# Fitting a minibinder to an ArsR family regulator

This site on a bacterial ArsR family transcriptional regulator poses a problem of shape and solvation. Its helices present leucine, methionine and phenylalanine side chains interspersed with charged groups, and a binder must displace water from this mixed surface to sit against it.

Target sequence: MDQELAIEAFAALAQDSRLAIFRLLVREGPGGLPVGEISRQLSIVPSTLSGHLGVLKRARLLKSTRHKREIHYAANLGAMSDLLRFMLEDCCNGRVENCGEIVSLLKSG

Starting minibinder, 85 residues: MPSARRELRKIFKEFAEHMPKRFKKLLRKYLKKSGGGRDTKKTARNMAKGFKALYLMFSDEGDDDDDDDDDIEDFFDDLDDLIDS

Modelled complex:
Amino acid sequence: MDQELAIEAFAALAQDSRLAIFRLLVREGPGGLPVGEISRQLSIVPSTLSGHLGVLKRARLLKSTRHKREIHYAANLGAMSDLLRFMLEDCCNGRVENCGEIVSLLKSG
Amino acid sequence: MPSARRELRKIFKEFAEHMPKRFKKLLRKYLKKSGGGRDTKKTARNMAKGFKALYLMFSDEGDDDDDDDDDIEDFFDDLDDLIDS
């Protein structure tokens, strides 16, 4: 993950509705939710929700999958892991003393 | 196998003291590179707001310590000062 993608990810979470969507989908897990269910649970009208989902997907915070005739959105937790690694490794400027080893051990699961 | 969310929470808890400091370094580098104009400050505020949202999302899932809340509030105040300086 590069710096421009990291900036975009943080900016995408800087809006109350987008944060609520992301939190819901993180809690829901890898299966995600169809758009209508997100709209219902958060009381966000579909046209507004579509815009927010687009911003989050362009920032790589969500993934979409087709399940028959529905689109499901799920949190992209792999991208979140990459963002956290970017924060620890690139900001450390290659100083990977305890940070690098600990991150490697935690990824063994 | 633990879920990816649980693994992210473990990583966050293990490095929580480093995450705010590293984010501030990223923000300081961005402000310096971009010359401090109004669009730059707006982007920096959005970055800080997004980081705060993410930080609080993962910290709420762990056991909370009374002493840590004061430190994180000081950090976000420092970010506001950095952006407005």

All structures and binding outcomes here are computed predictions, not measurements. Mutations are always in the binder, and each mutant is built on, and compared with, the best design so far.

## The face of helix 1 and its neighbours

The interface after p.Ala4Lys and p.Phe23Met is predicted to be less stable. In the starting helix 1, Ala4 rests against target Leu77, and Phe23 against target Phe10 and Met87. The mutant cannot be placed reliably. A flexible methionine may fill the ring's space poorly, but neither mutation is tested alone.

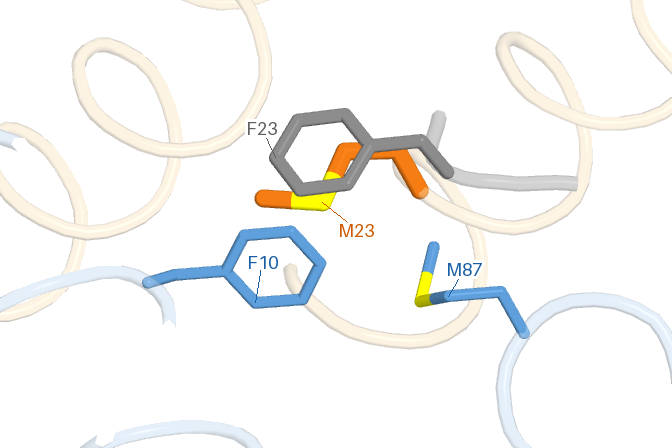
Close-up of p.Phe23Met with target Phe10 and Met87, showing the old side chain in gray, the new in orange and target residues in blue. Each close-up shows one of several predicted models, with close polar atoms joined by dashes; a bond that most other predictions lack is treated as absent in the text.

With p.Ala4Asn, p.Arg5Tyr, p.Leu8Tyr and p.Ala53Thr in place, the binder is expected to bind worse. Originally, Arg5 meets target Val26, Leu8 nestles among target Leu77, Met80, Ser81 and Leu84, and Ala53 in helix 2 touches target Leu19. Tyrosine might crowd position 8, although no dependable structure shows this. The starting design stays.

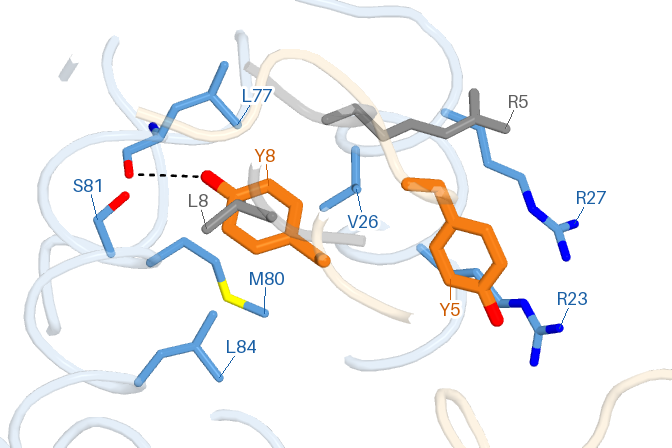
Mutations p.Leu8Tyr and p.Arg5Tyr with target Val26, Leu77, Met80 and Leu84.

After p.Ala4Gln and p.Asn46Lys, the binder is predicted to bind tighter. Gln4 still meets target Leu77, and Lys46 in helix 2 still lies against target Ala11 and Ala14. Longer side chains may cover these nonpolar partners more fully, but the unchanged contacts do not explain the gain. Both mutations are carried forward.

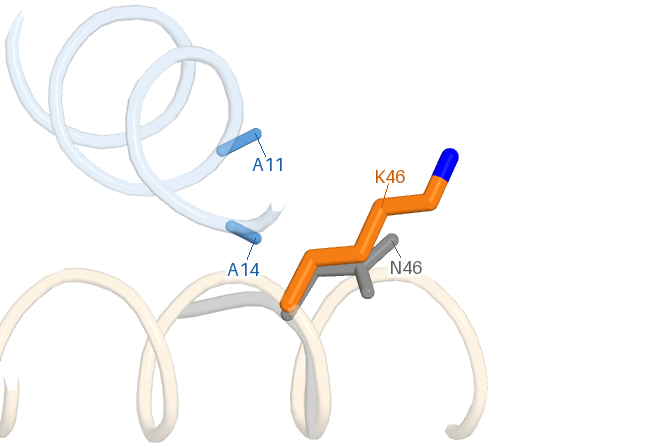
Mutation p.Asn46Lys beside target Ala11 and Ala14.

Together, p.Arg5Tyr, p.Leu8Ile, p.Ile11Val and p.Phe15Tyr appear beneficial to predicted binding. Along helix 1, Tyr5 keeps target Val26, Ile8 adds target Ser81 to Leu77 and Met80, and Val11 adds target Glu101 to Leu84 and Leu105. Tyr15 retains target Leu88 while exchanging Ile102 for Cys91. Modest reshaping of a largely nonpolar face plausibly improves the fit. All four are kept and share the credit.

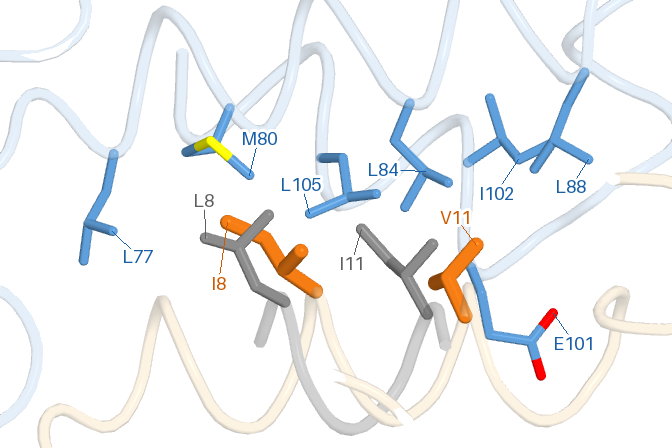
Mutations p.Leu8Ile and p.Ile11Val with target Leu77, Met80, Leu84, Glu101 and Leu105.

## Helix 2 beside target Phe10

Should p.Pro2Lys and p.Met47Phe be made, recognition of the target is predicted to deteriorate sharply. Beforehand, the binder's loop residue Pro2 touches target Val26, and Met47 touches target Ile7. No trustworthy complex emerges. Losing proline's rigidity or replacing a pliable chain with a stiff ring could be responsible.

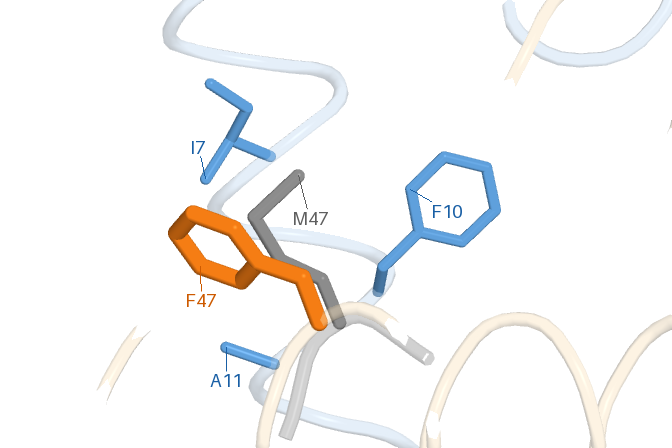
Mutation p.Met47Phe near target Ile7, Phe10 and Ala11.

The modelled interface after p.Lys25Gln and p.Leu54Asp is far less stable. Lys25 in helix 1 had formed a salt bridge with target Asp90, while Leu54 sat among target Phe10, Leu13 and Met80. The mutant's placement is uncertain, but removing an ion pair and burying a carboxylate are both likely to be costly.

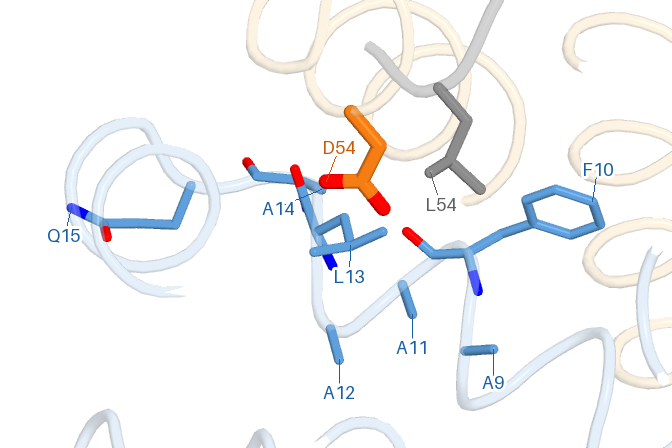
Mutation p.Leu54Asp overlaid on the earlier design's pose, near target Phe10, Leu13 and Ala14.

## Nonpolar contacts and their charged borders

With p.Glu7Arg and p.Met19Leu in helix 1, the binder is expected to bind better. Arg7 lies against target Leu105, which glutamate only grazed. Leu19 keeps target Leu84 and Leu88 but gives up Met87. Elsewhere, Ile8 trades target Ser81 for Leu84, Met47 gains target Phe10, and Leu54 gains target Phe22, suggesting that both helices settle into closer nonpolar contact. Both mutations join the best design so far.

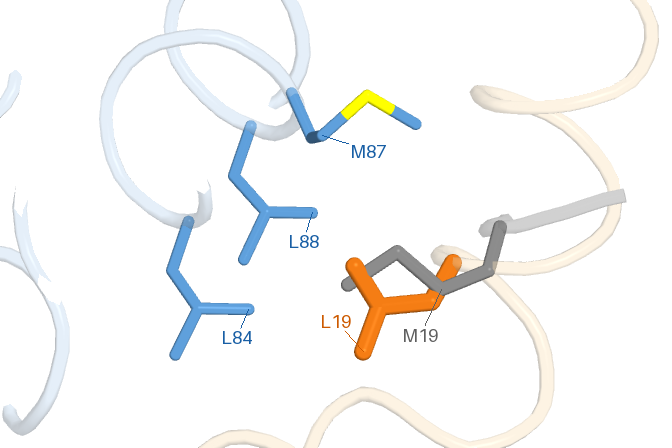
Mutation p.Met19Leu with target Leu84, Met87 and Leu88.

After p.Glu14Arg and p.Met57Glu, the binder is predicted to bind much more loosely. Glu14 in helix 1 sits near target Glu101, so arginine could relieve repulsion. However, Met57 in helix 2 covers target Phe22 and Arg23, and glutamate is a poor partner for an aromatic face. That cost may dominate, though the new contacts cannot be determined.

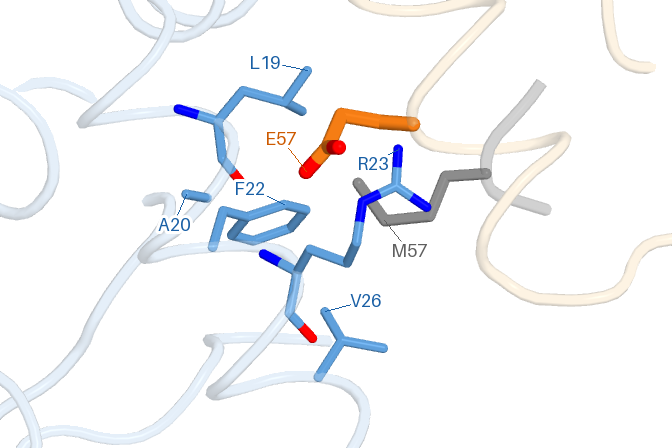
Mutation p.Met57Glu overlaid on the earlier design's pose, near target Leu19, Phe22 and Arg23.

The combination of p.Val11Ile, p.Tyr15Lys, p.Lys49Ile and p.Leu54Phe appears strongly detrimental to computed binding. Ile11 exchanges target Leu84 for Ile102, which Lys15 no longer reaches. In helix 2, Ile49 cannot reproduce lysine's salt bridge to target Asp16 or its hydrogen bond to the backbone of target Ala14. Phe54 trades target Phe22 and Met80 for Leu83 and Leu84. Lost polar bonds and altered packing may both contribute.

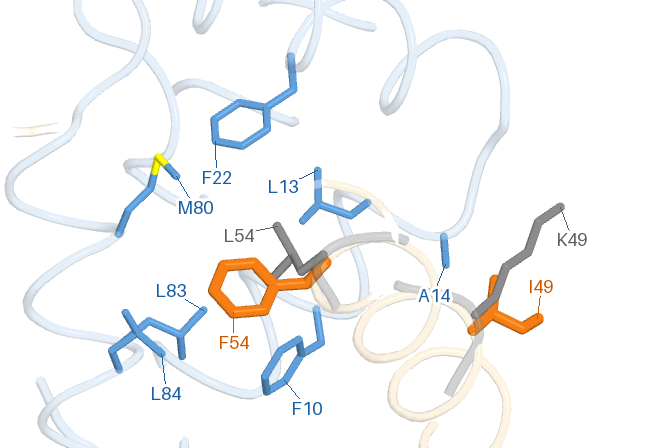
Mutations p.Leu54Phe and p.Lys49Ile with target Phe10, Ala14, Phe22, Met80 and Leu84.

Should p.Phe23Gln and p.Asp78Glu be made, predicted recognition deteriorates greatly. Asp78, in helix 3, has no lasting contact with the target, whereas Phe23 adjoins target Phe10 and Met87. Although the complex is unresolved, suspicion falls on the loss of the ring, consistent with the earlier methionine mutant.

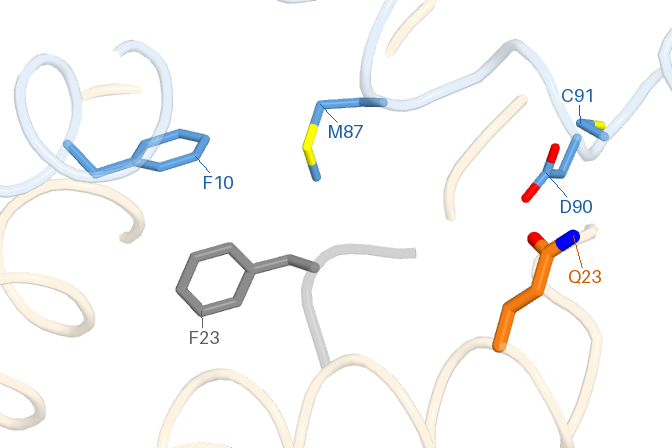
Mutation p.Phe23Gln overlaid on the earlier design's pose, near target Phe10 and Met87.

## Across both contact helices

The interface after p.Lys10Arg, p.Phe12Leu, p.Phe51Tyr and p.Phe58Tyr is predicted to be much less stable. Arg10 reaches target Leu105, Leu12 keeps target Leu84, and Tyr51 keeps target Phe10. Tyr58, however, loses phenylalanine's hold on target Phe22, Val26 and Met80, perhaps because its hydroxyl resists burial. The binder's Lys49 also loses its polar bonds, and Leu54 leaves target Phe10.

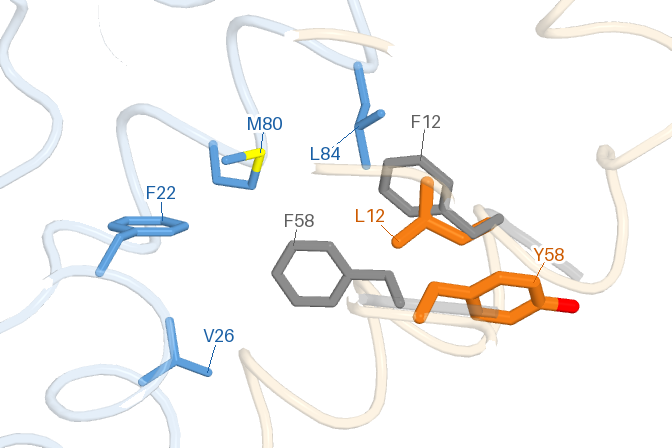
Mutations p.Phe58Tyr and p.Phe12Leu with target Phe22, Val26, Met80 and Leu84.

With p.Phe12Lys, p.Glu14Leu, p.Arg22Lys and p.Leu54Ala in place, the binder is expected to bind worse. Leu14 meets target Glu101 without charge repulsion, and Lys22 preserves the salt bridge to target Asp90. Yet Lys12 leaves target Leu84, and little Ala54 only brushes target Leu13 and Met80, abandoning Phe10 and Phe22. The binder's Leu26 and Met47 lose target Phe10 too. The missing nonpolar contact probably outweighs any electrostatic relief.

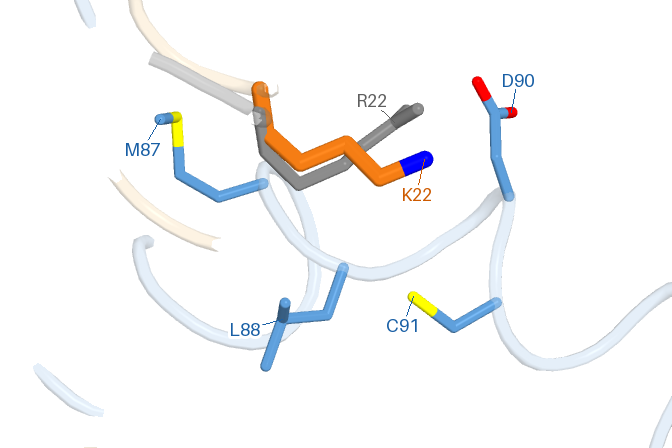
Mutation p.Arg22Lys beside target Met87 and Asp90.

After p.Tyr15Leu, p.His18Val, p.Met47Trp and p.Gly50Ile, modelled binding is far looser. In the best design so far, Tyr15 covers target Leu88 and Ile102, His18 skims target Cys91, and Met47 meets target Ile7 and Phe10. Gly50 lies just within reach of target Phe10, Leu13 and Ala14. Added bulk at 47 and 50 could hold helix 2 away, but no reliable arrangement confirms this.

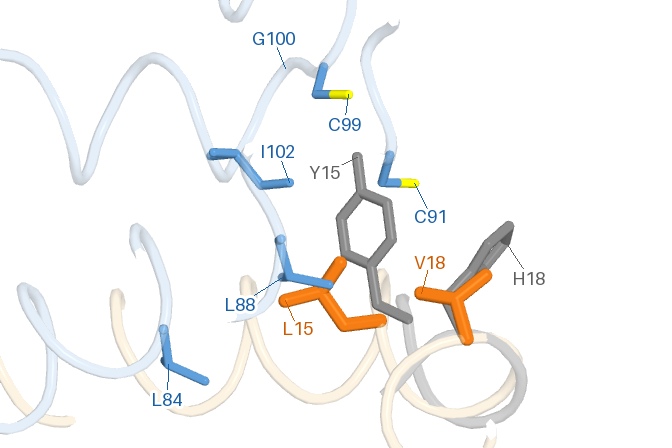
Mutations p.Tyr15Leu and p.His18Val overlaid on the earlier design's pose, near target Leu88, Cys91 and Ile102.

## The end of helix 2

Pairing p.Met57Glu with p.Asp60Gln appears detrimental to predicted binding. Glu57 forms salt bridges with target Arg23 and Arg27, replacing methionine's packing against target Phe22 and Arg23. Binder position 60, in a loop, makes no persistent contact either way. The ion pairs apparently fail to repay the lost packing and the cost of stripping water from charges.

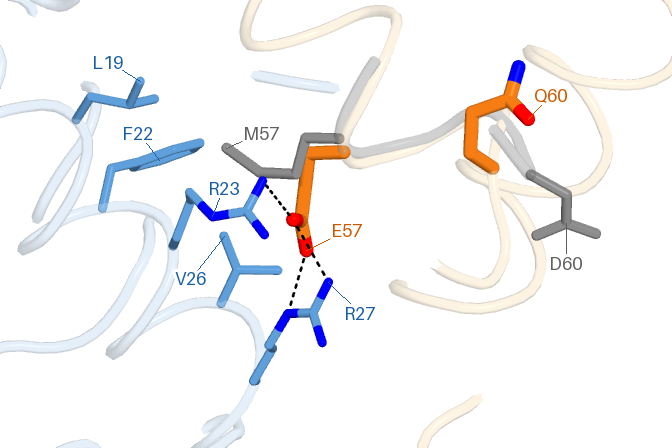
Mutations p.Met57Glu and p.Asp60Gln with target Phe22, Arg23 and Arg27.

Should p.Lys10Leu accompany p.Met57Glu, recognition is expected to deteriorate severely. Lys10 in helix 1 had only glanced off target Glu101, and the mutant has no well-defined placement. Every mutant carrying Glu57 fares worse, which implicates the loss of methionine from target Phe22, although that mutation is never made alone.

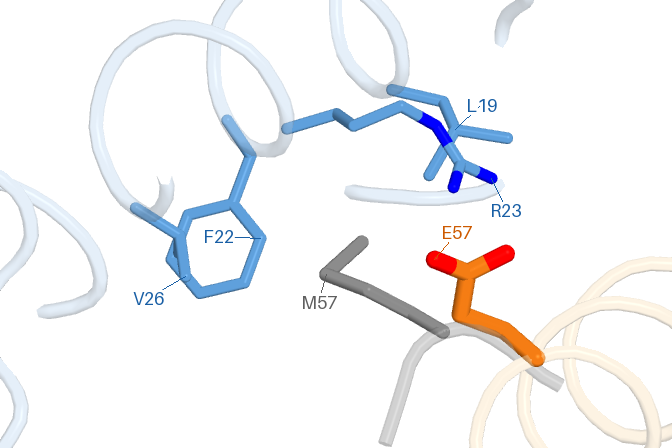
Mutation p.Met57Glu overlaid on the earlier design's pose, with target Phe22, Arg23 and Val26.

## Around target Phe10 and Leu84

The interface after p.Phe12Trp, p.Lys46Glu, p.Met47Asp and p.Phe51Met is computed to be far less stable. Tryptophan adds bulk where Phe12 meets target Leu84, and Met51 removes a ring beside target Phe10. Glu46 and Asp47 put acids where the binder had covered target Ile7, Phe10, Ala11 and Ala14. Without a credible structure, buried charge is only one possible cause.

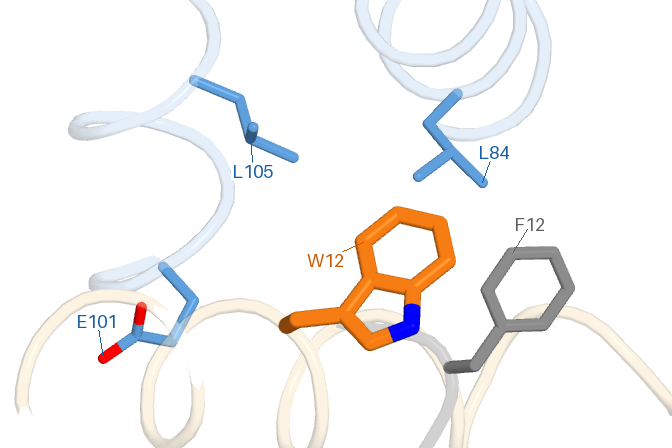
Mutation p.Phe12Trp overlaid on the earlier design's pose, near target Leu84, Glu101 and Leu105.

## The whole interface

The best design overall carries p.Ala4Gln, p.Arg5Tyr, p.Glu7Arg, p.Leu8Ile, p.Ile11Val, p.Phe15Tyr, p.Met19Leu and p.Asn46Lys. It is predicted to bind far better than the start, with a confidently modelled interface.

Final sequence: MPSQYRRIRKVFKEYAEHLPKRFKKLLRKYLKKSGGGRDTKKTARKMAKGFKALYLMFSDEGDDDDDDDDDIEDFFDDLDDLIDS

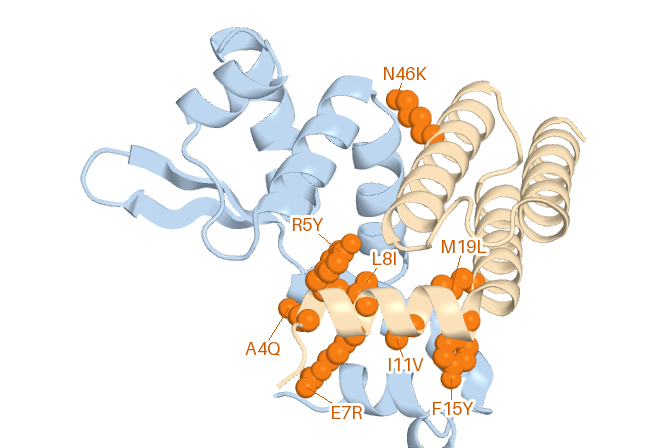
The final complex, with the target in pale blue, the binder in pale orange and side chains that differ from the start as orange spheres.

The predictions favor a closely fitted nonpolar face, though individual preferences are inferred from grouped mutations. On helix 1, that means aliphatic Ile8, Val11 and Leu19 with aromatic Phe12 and Tyr15 along target Leu77, Met80, Leu84 and Leu88, plus Phe23 against target Phe10. On helix 2, they favor flexible Met47 and Met57, medium-sized Leu54, and plain phenyl rings at 51 and 58, together covering the region around target Phe10 and Phe22.

Polar side chains are favored where they find partners: Gln4 hydrogen-bonds to target Ser81 and the Leu77 backbone, while Arg22 and Lys49 pair with target Asp90 and Asp16, respectively. The predictions argue against acids at binder positions 47, 54 and 57, extra bulk at 47 and 50, resizing Leu54, removing the ring at 23, and adding a hydroxyl at 58.